# Side-chain changes in a minibinder against a DUF2240 family protein

A tyrosine near the target's C-terminus was the only aromatic residue in a binding site rich in leucine, isoleucine and valine. The target was a DUF2240 family protein from Methanosarcinales, possibly a single domain of it, and the binder was a 63-residue miniprotein. All structures and effects on binding described here were computed, and none was tested at the bench.

Target sequence: MSELIYTLSQPFKVKGRRKLGIKEFIFTLTLDLKWFNPTEAKAIVQIGLENELLKREGETLIACFDPTQVNPPIDFKPTAKLLTTGKQTLFEKILDQIIIQTGIEKRELIAAINKNQDTLSKLVEINVSALIVGIEHGADIKDLIETAYQELTDPNPPI

Starting binder sequence: MNKLLVELIVLNIIKKIGKMSEEEQKEILKELKGKDFPDEPKEAIDQVIKFFEDLMEKRRKKQ

The starting binder laid its first helix across the site. Binder L4 and L8 packed against that tyrosine, target Y149, and its helical neighbors, while L5 and I9 met target I132. Farther along, binder N12, I13 and K16 faced the target loop containing L123, V124 and E125, and L11 and K15 reached target L152. Each mutant was made from, and compared with, the best design up to that point, called the working design.

## 1. E7Y

E7Y left predicted binding about the same. Binder E7, in the first helix, only grazed target Y149, and the tyrosine did likewise. An aromatic ring could in principle pack against Y149, but no substantial contact formed, and the starting sequence remained the working design.

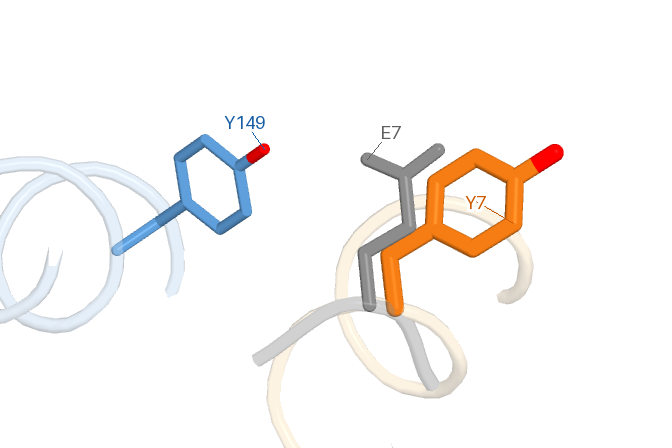
E7Y beside target Y149, with the old side chain in gray, the new one in orange and target residues in blue. Only one of the repeated predictions is pictured each time, with dashes for its possible hydrogen bonds; only those that persist from model to model count as bonds in the text.

## 2. E40V

The E40V mutant was a better predicted binder and became the working design. E40, in a binder loop, had made no consistent contact, whereas valine packed against target L120. Covering this leucine with a nonpolar group probably supplied the gain. Elsewhere, binder N12 stopped packing against target E125, and binder D39 now lay near the like-charged target E136.

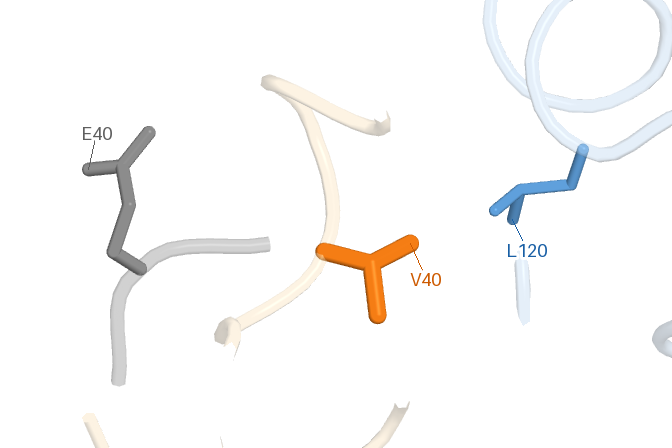
E40V and target L120, with the old binder superimposed on the new pose.

## 3. D39E

D39E was predicted to strengthen binding and was carried forward. The loop aspartate had sat close to target E136, whereas the glutamate packed against target N116 and T119. Its extra methylene may have let the carboxylate escape repulsion while adding contact. Binder K35 also gained a hydrogen bond to target S121.

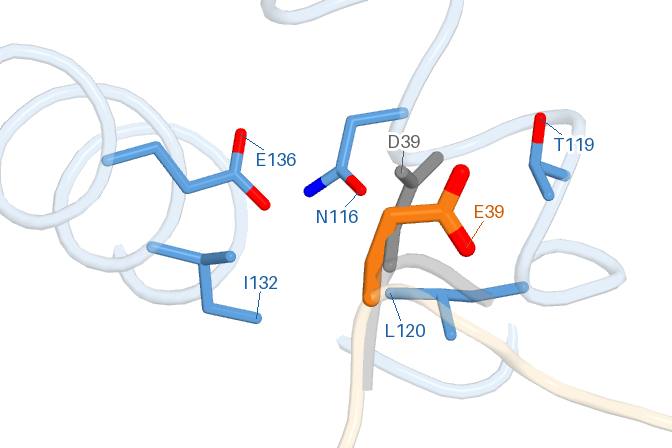
D39E among target N116, T119, L120, I132 and E136.

## 4. L4F

L4F was predicted to destabilize the complex and was discarded. Near the start of the first helix, leucine had packed against target I145, E146 and Y149. Phenylalanine kept only E146, and binder L5 lost its contact with target I132. The broad, rigid ring apparently fitted this surface less well than a branched aliphatic chain.

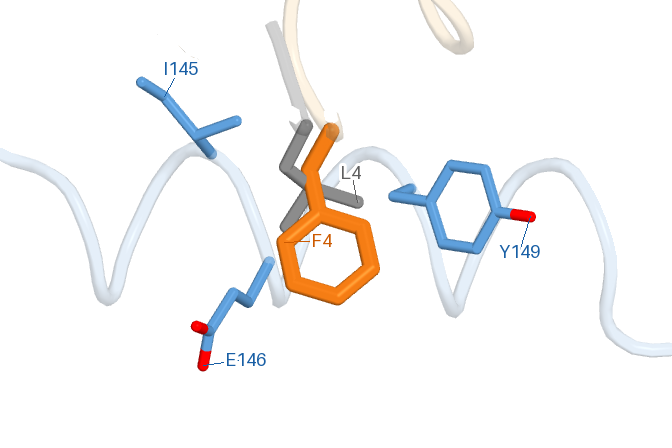
L4F beside target I145, E146 and Y149.

## 5. I17V

With I17V, predicted binding was essentially unchanged, so isoleucine stayed. I17, in the first helix, had packed against target L123, which the shorter valine only brushed. A salt bridge between binder K16 and target E125 also disappeared. Neither interaction seemed to contribute much in this setting.

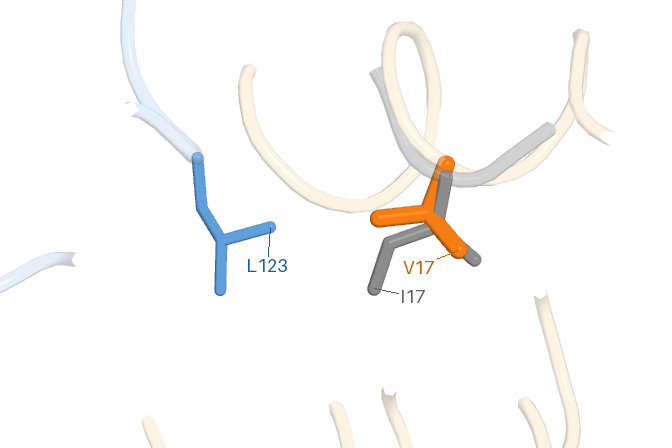
I17V next to target L123.

## 6. E39M

E39M was predicted to stabilize the complex and entered the working design. Glutamate had packed against target N116 and T119, while methionine packed against N116 and E136. Binder K35 added a hydrogen bond to the target backbone at T119. Together with D39E, this suggested that the loop position benefited from length and from avoiding a negative charge close to E136.

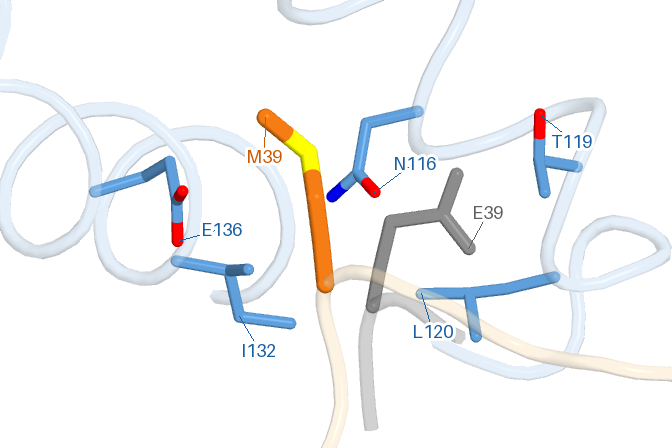
E39M among target N116, T119, L120, I132 and E136.

## 7. L11R

L11R gave a poorer predicted binder and was not kept. Leucine had packed against target Y149 from the first helix, and arginine preserved that packing while adding a hydrogen bond to the tyrosine. However, binder K15 lost its hydrogen bond to the backbone of target L152. The new polar contact may not have repaid this loss and the removal of a compact hydrophobic group.

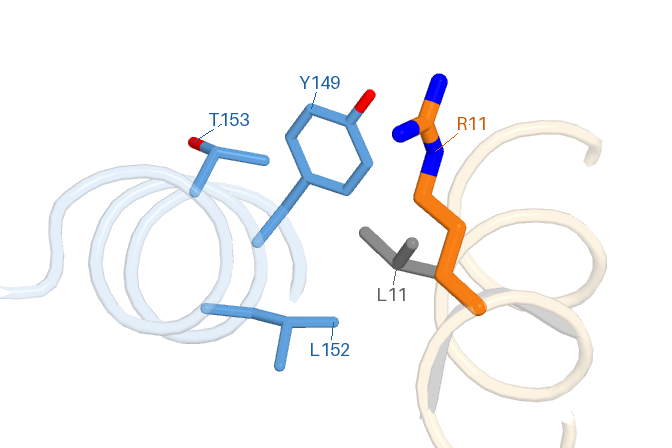
L11R near target Y149, L152 and T153.

## 8. F37Y

F37Y had no appreciable effect on predicted binding, and phenylalanine was retained. Both rings packed against target T119 and L120 from the binder loop. The added hydroxyl found no hydrogen-bond partner on the target, and the bond between binder K35 and target S121 was lost without evident cost.

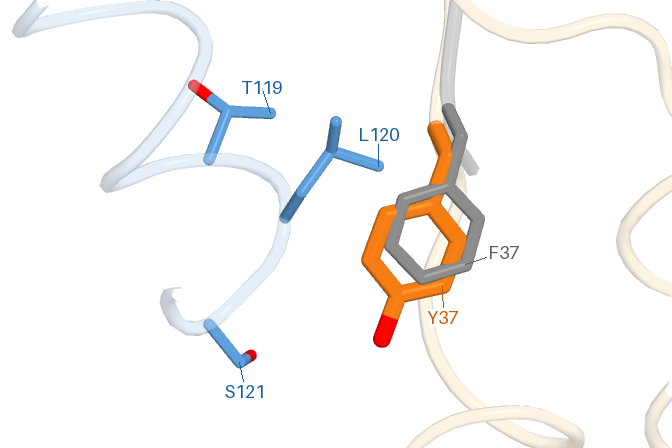
F37Y beside target T119, L120 and S121.

## 9. K35N

K35N was predicted to weaken binding and was dropped. The loop lysine had hydrogen-bonded to target S121 and the backbone of T119, but asparagine made no lasting contact, probably because it was too short. The binder also lost the hydrogen bond from E31 to target S121, the packing of N2 against target I145, and that of L11 against target Y149. The penalty may therefore have been spread across the interface.

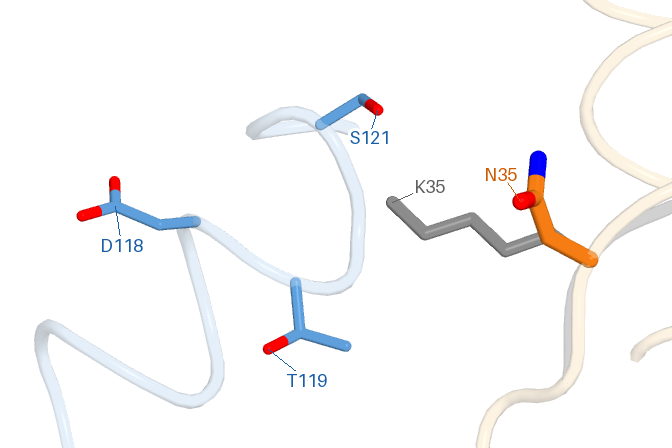
K35N near target D118, T119 and S121.

## 10. L11Q

The L11Q mutant was a poorer predicted binder, so leucine stayed. Where leucine had packed against target Y149, glutamine made only glancing contact with Y149 and L152. Binder K35 also lost its hydrogen bond to target S121. Both polar replacements at position 11 had now fared worse, suggesting a preference for a hydrophobic side chain.

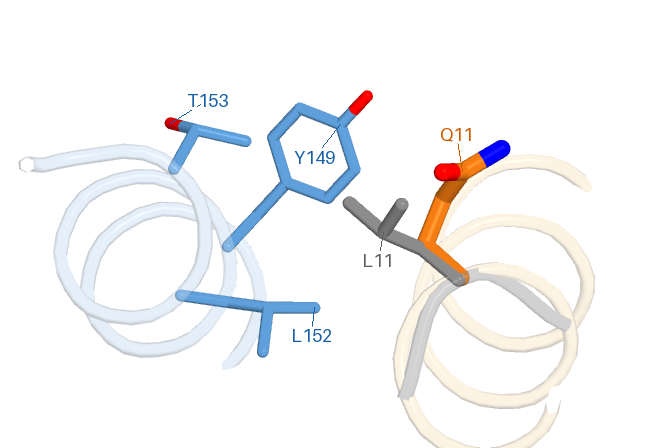
L11Q near target Y149, L152 and T153.

## 11. N12V

N12V was predicted to destabilize the complex and was set aside. From the first helix, asparagine had packed against target V124 and V128 and hydrogen-bonded to the backbone of E125. Valine packed against V124 and L152 but had no side-chain group for that bond, and binder K15 lost its own bond to the L152 backbone. Despite the nonpolar surroundings, the target loop appeared to need a polar partner.

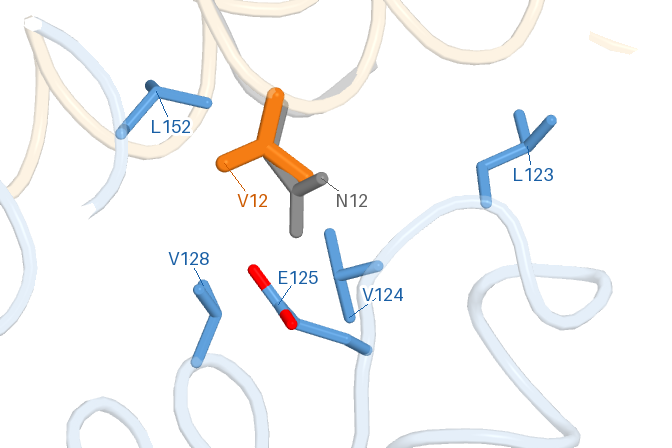
N12V among target L123, V124, E125, V128 and L152.

## 12. M1S/I13M

M1S/I13M was predicted to strengthen binding, and both changes joined the working design. At the binder's N-terminus, methionine had grazed target I135, and serine instead grazed K142. In the first helix, M13 packed against target L123 and V124, as I13 had. Packing was lost between binder N2, F37 and M39 and target I145, T119 and N116, respectively. These contacts did not explain the gain, and neither change was tried alone.

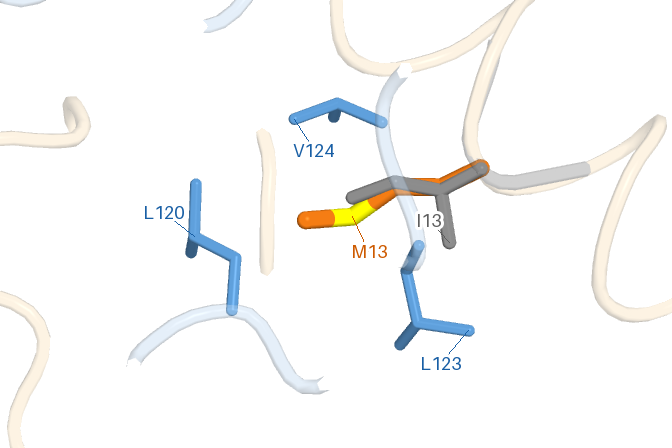
I13M beside target L120, L123 and V124.

## 13. N12R/K15R

N12R/K15R was a far poorer predicted binder and was discarded. R12 formed a salt bridge with target E125 and packed against E125 and L152, but gave up asparagine's backbone hydrogen bond and its packing against V124 and V128. R15 still packed against target L152, without lysine's bond to its backbone.

Binder M39 also lost contact with target I132, while binder E7 gained packing and a hydrogen bond with target Y149, and binder F37 regained target T119. These additions apparently could not replace the lost backbone bonds and packing, although this mutant alone could not apportion the effect between the changes.

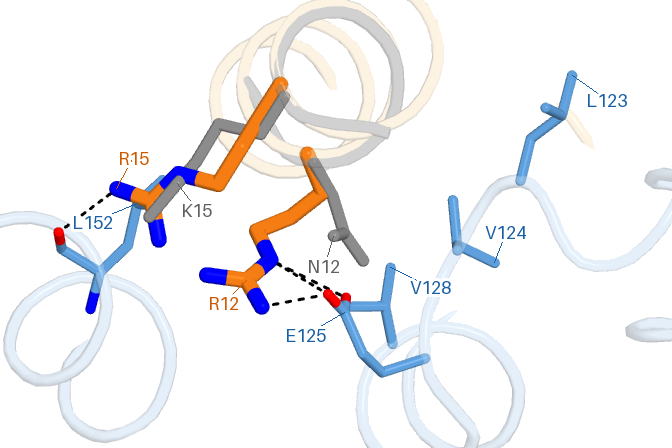
N12R/K15R among target L123, V124, E125, V128 and L152.

## 14. N12R

On its own, N12R was predicted to weaken binding, and asparagine was kept. Arginine again formed a salt bridge with target E125 and packed against L152, at the expense of the E125 backbone bond and the contacts with V124 and V128. Binder K15 lost both its packing and its hydrogen bond with target L152. As with valine, the result suggested that a small amide fitted this spot in a way the replacement could not.

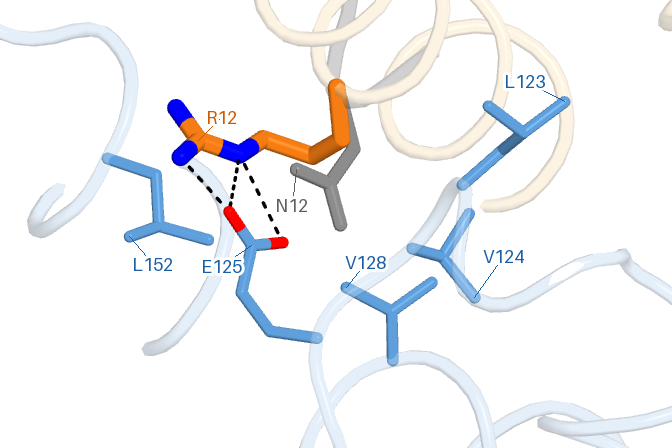
N12R among target L123, V124, E125, V128 and L152.

## 15. I9T

I9T was predicted to destabilize the complex and was not adopted. Isoleucine had packed against target I132 from the first helix, whereas the smaller, polar threonine only skimmed V124, V128 and I132. Binder M39 also lost I132, and binder K15 stopped packing against target L152. New contacts from binder L5, K16 and F37 to target L131, V124 and T119, respectively, apparently did not make up for the poorer cover of I132.

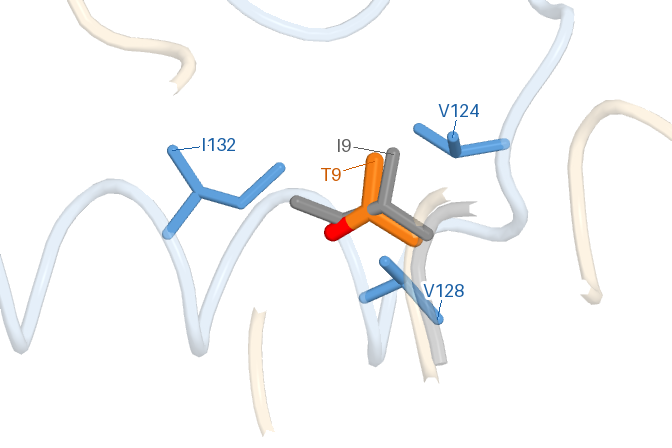
I9T facing target V124, V128 and I132.

## 16. K15R

K15R alone produced a poorer predicted binder, and lysine remained. Arginine preserved both the packing against target L152 and the hydrogen bond to its backbone. Binder N12 lost contact with L152, while binder K16 gained target V124. This small exchange offered no clear explanation, although the bulkier guanidinium may have disturbed the local fit. Each arginine was thus unfavorable separately, and the pair more so.

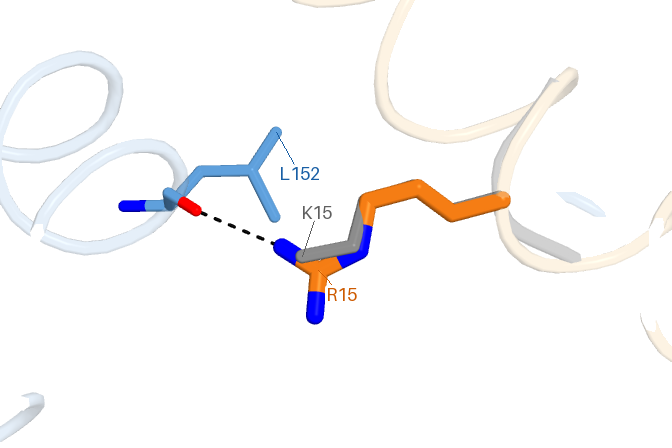
K15R beside target L152.

## 17. E7W

E7W was predicted to weaken binding and was dropped. Like glutamate and tyrosine before it, tryptophan made only marginal contact with target Y149. Binder K16 and F37 gained packing against target V124 and T119, respectively, so the contacts left the decline unexplained.

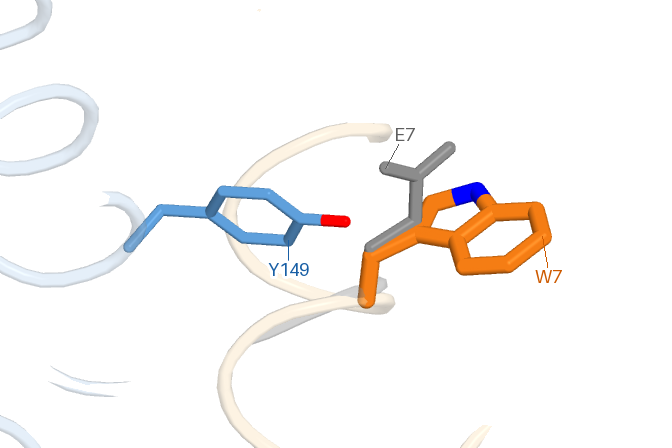
E7W next to target Y149.

## 18. E7N

E7N was predicted to destabilize the complex greatly and was not carried forward. The binder adopted a different pose. Whereas glutamate had grazed target Y149, asparagine hydrogen-bonded to the backbone of target L123 and E125 and packed against V124, E125 and V128. This was the region N12 had occupied, so a second asparagine may have encouraged a competing, less favorable placement of the helix.

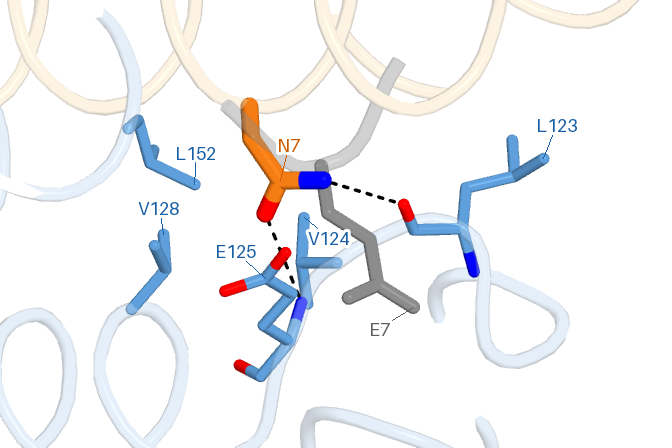
E7N with target L123, V124, E125, V128 and L152, with the old binder superimposed on the new pose.

## Final design

The best design was the mutant from trial 12, carrying M1S/I13M/D39M/E40V relative to the start. It was a far better predicted binder than the starting sequence, and its interface was modeled with confidence.

Final binder sequence: SNKLLVELIVLNMIKKIGKMSEEEQKEILKELKGKDFPMVPKEAIDQVIKFFEDLMEKRRKKQ

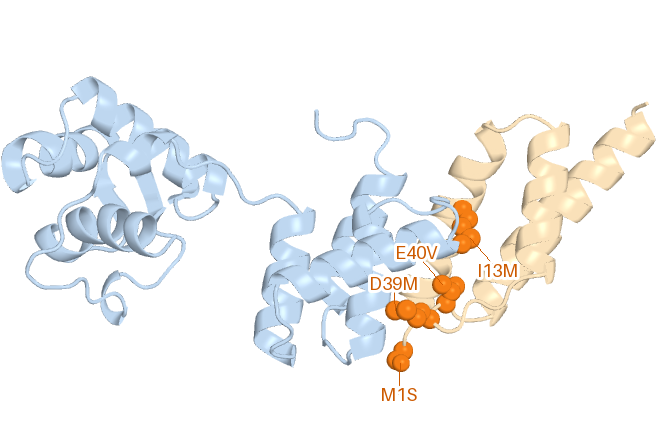
The whole final complex, with the target in pale blue, the binder in pale orange and side chains that differ from the start as orange spheres.

## What the predictions favor

The predictions favored a first helix presenting aliphatic side chains to the target's helical surface: L4 against I145, E146 and Y149, I9 against I132, and L11 against Y149 and L152. Binder L5 and L8 completed this face but were never varied. Within it, asparagine at position 12 and lysine at 15 were preferred, each hydrogen-bonding to the target backbone, at E125 and L152 respectively. Binder M13, K16, I17 and I28 covered target L123, with valine tolerated at position 17.

The clearest predicted gains came from the binder loop. It favored a nonpolar valine at position 40 against target L120, and a long, uncharged methionine at 39, which finally packed against target I132, V133 and E136. Either phenylalanine or tyrosine served at position 37. Lysine was preferred to asparagine at 35, although its hydrogen bonds were not a steady feature of the final interface.

The models argued against a short acidic side chain near target E136, phenylalanine at binder position 4, polar replacements at 9 and 11, valine or arginine at 12, and arginine at 15. Position 7 offered no predicted gain: tyrosine was neutral, tryptophan was unfavorable, and asparagine was strongly unfavorable and altered the pose.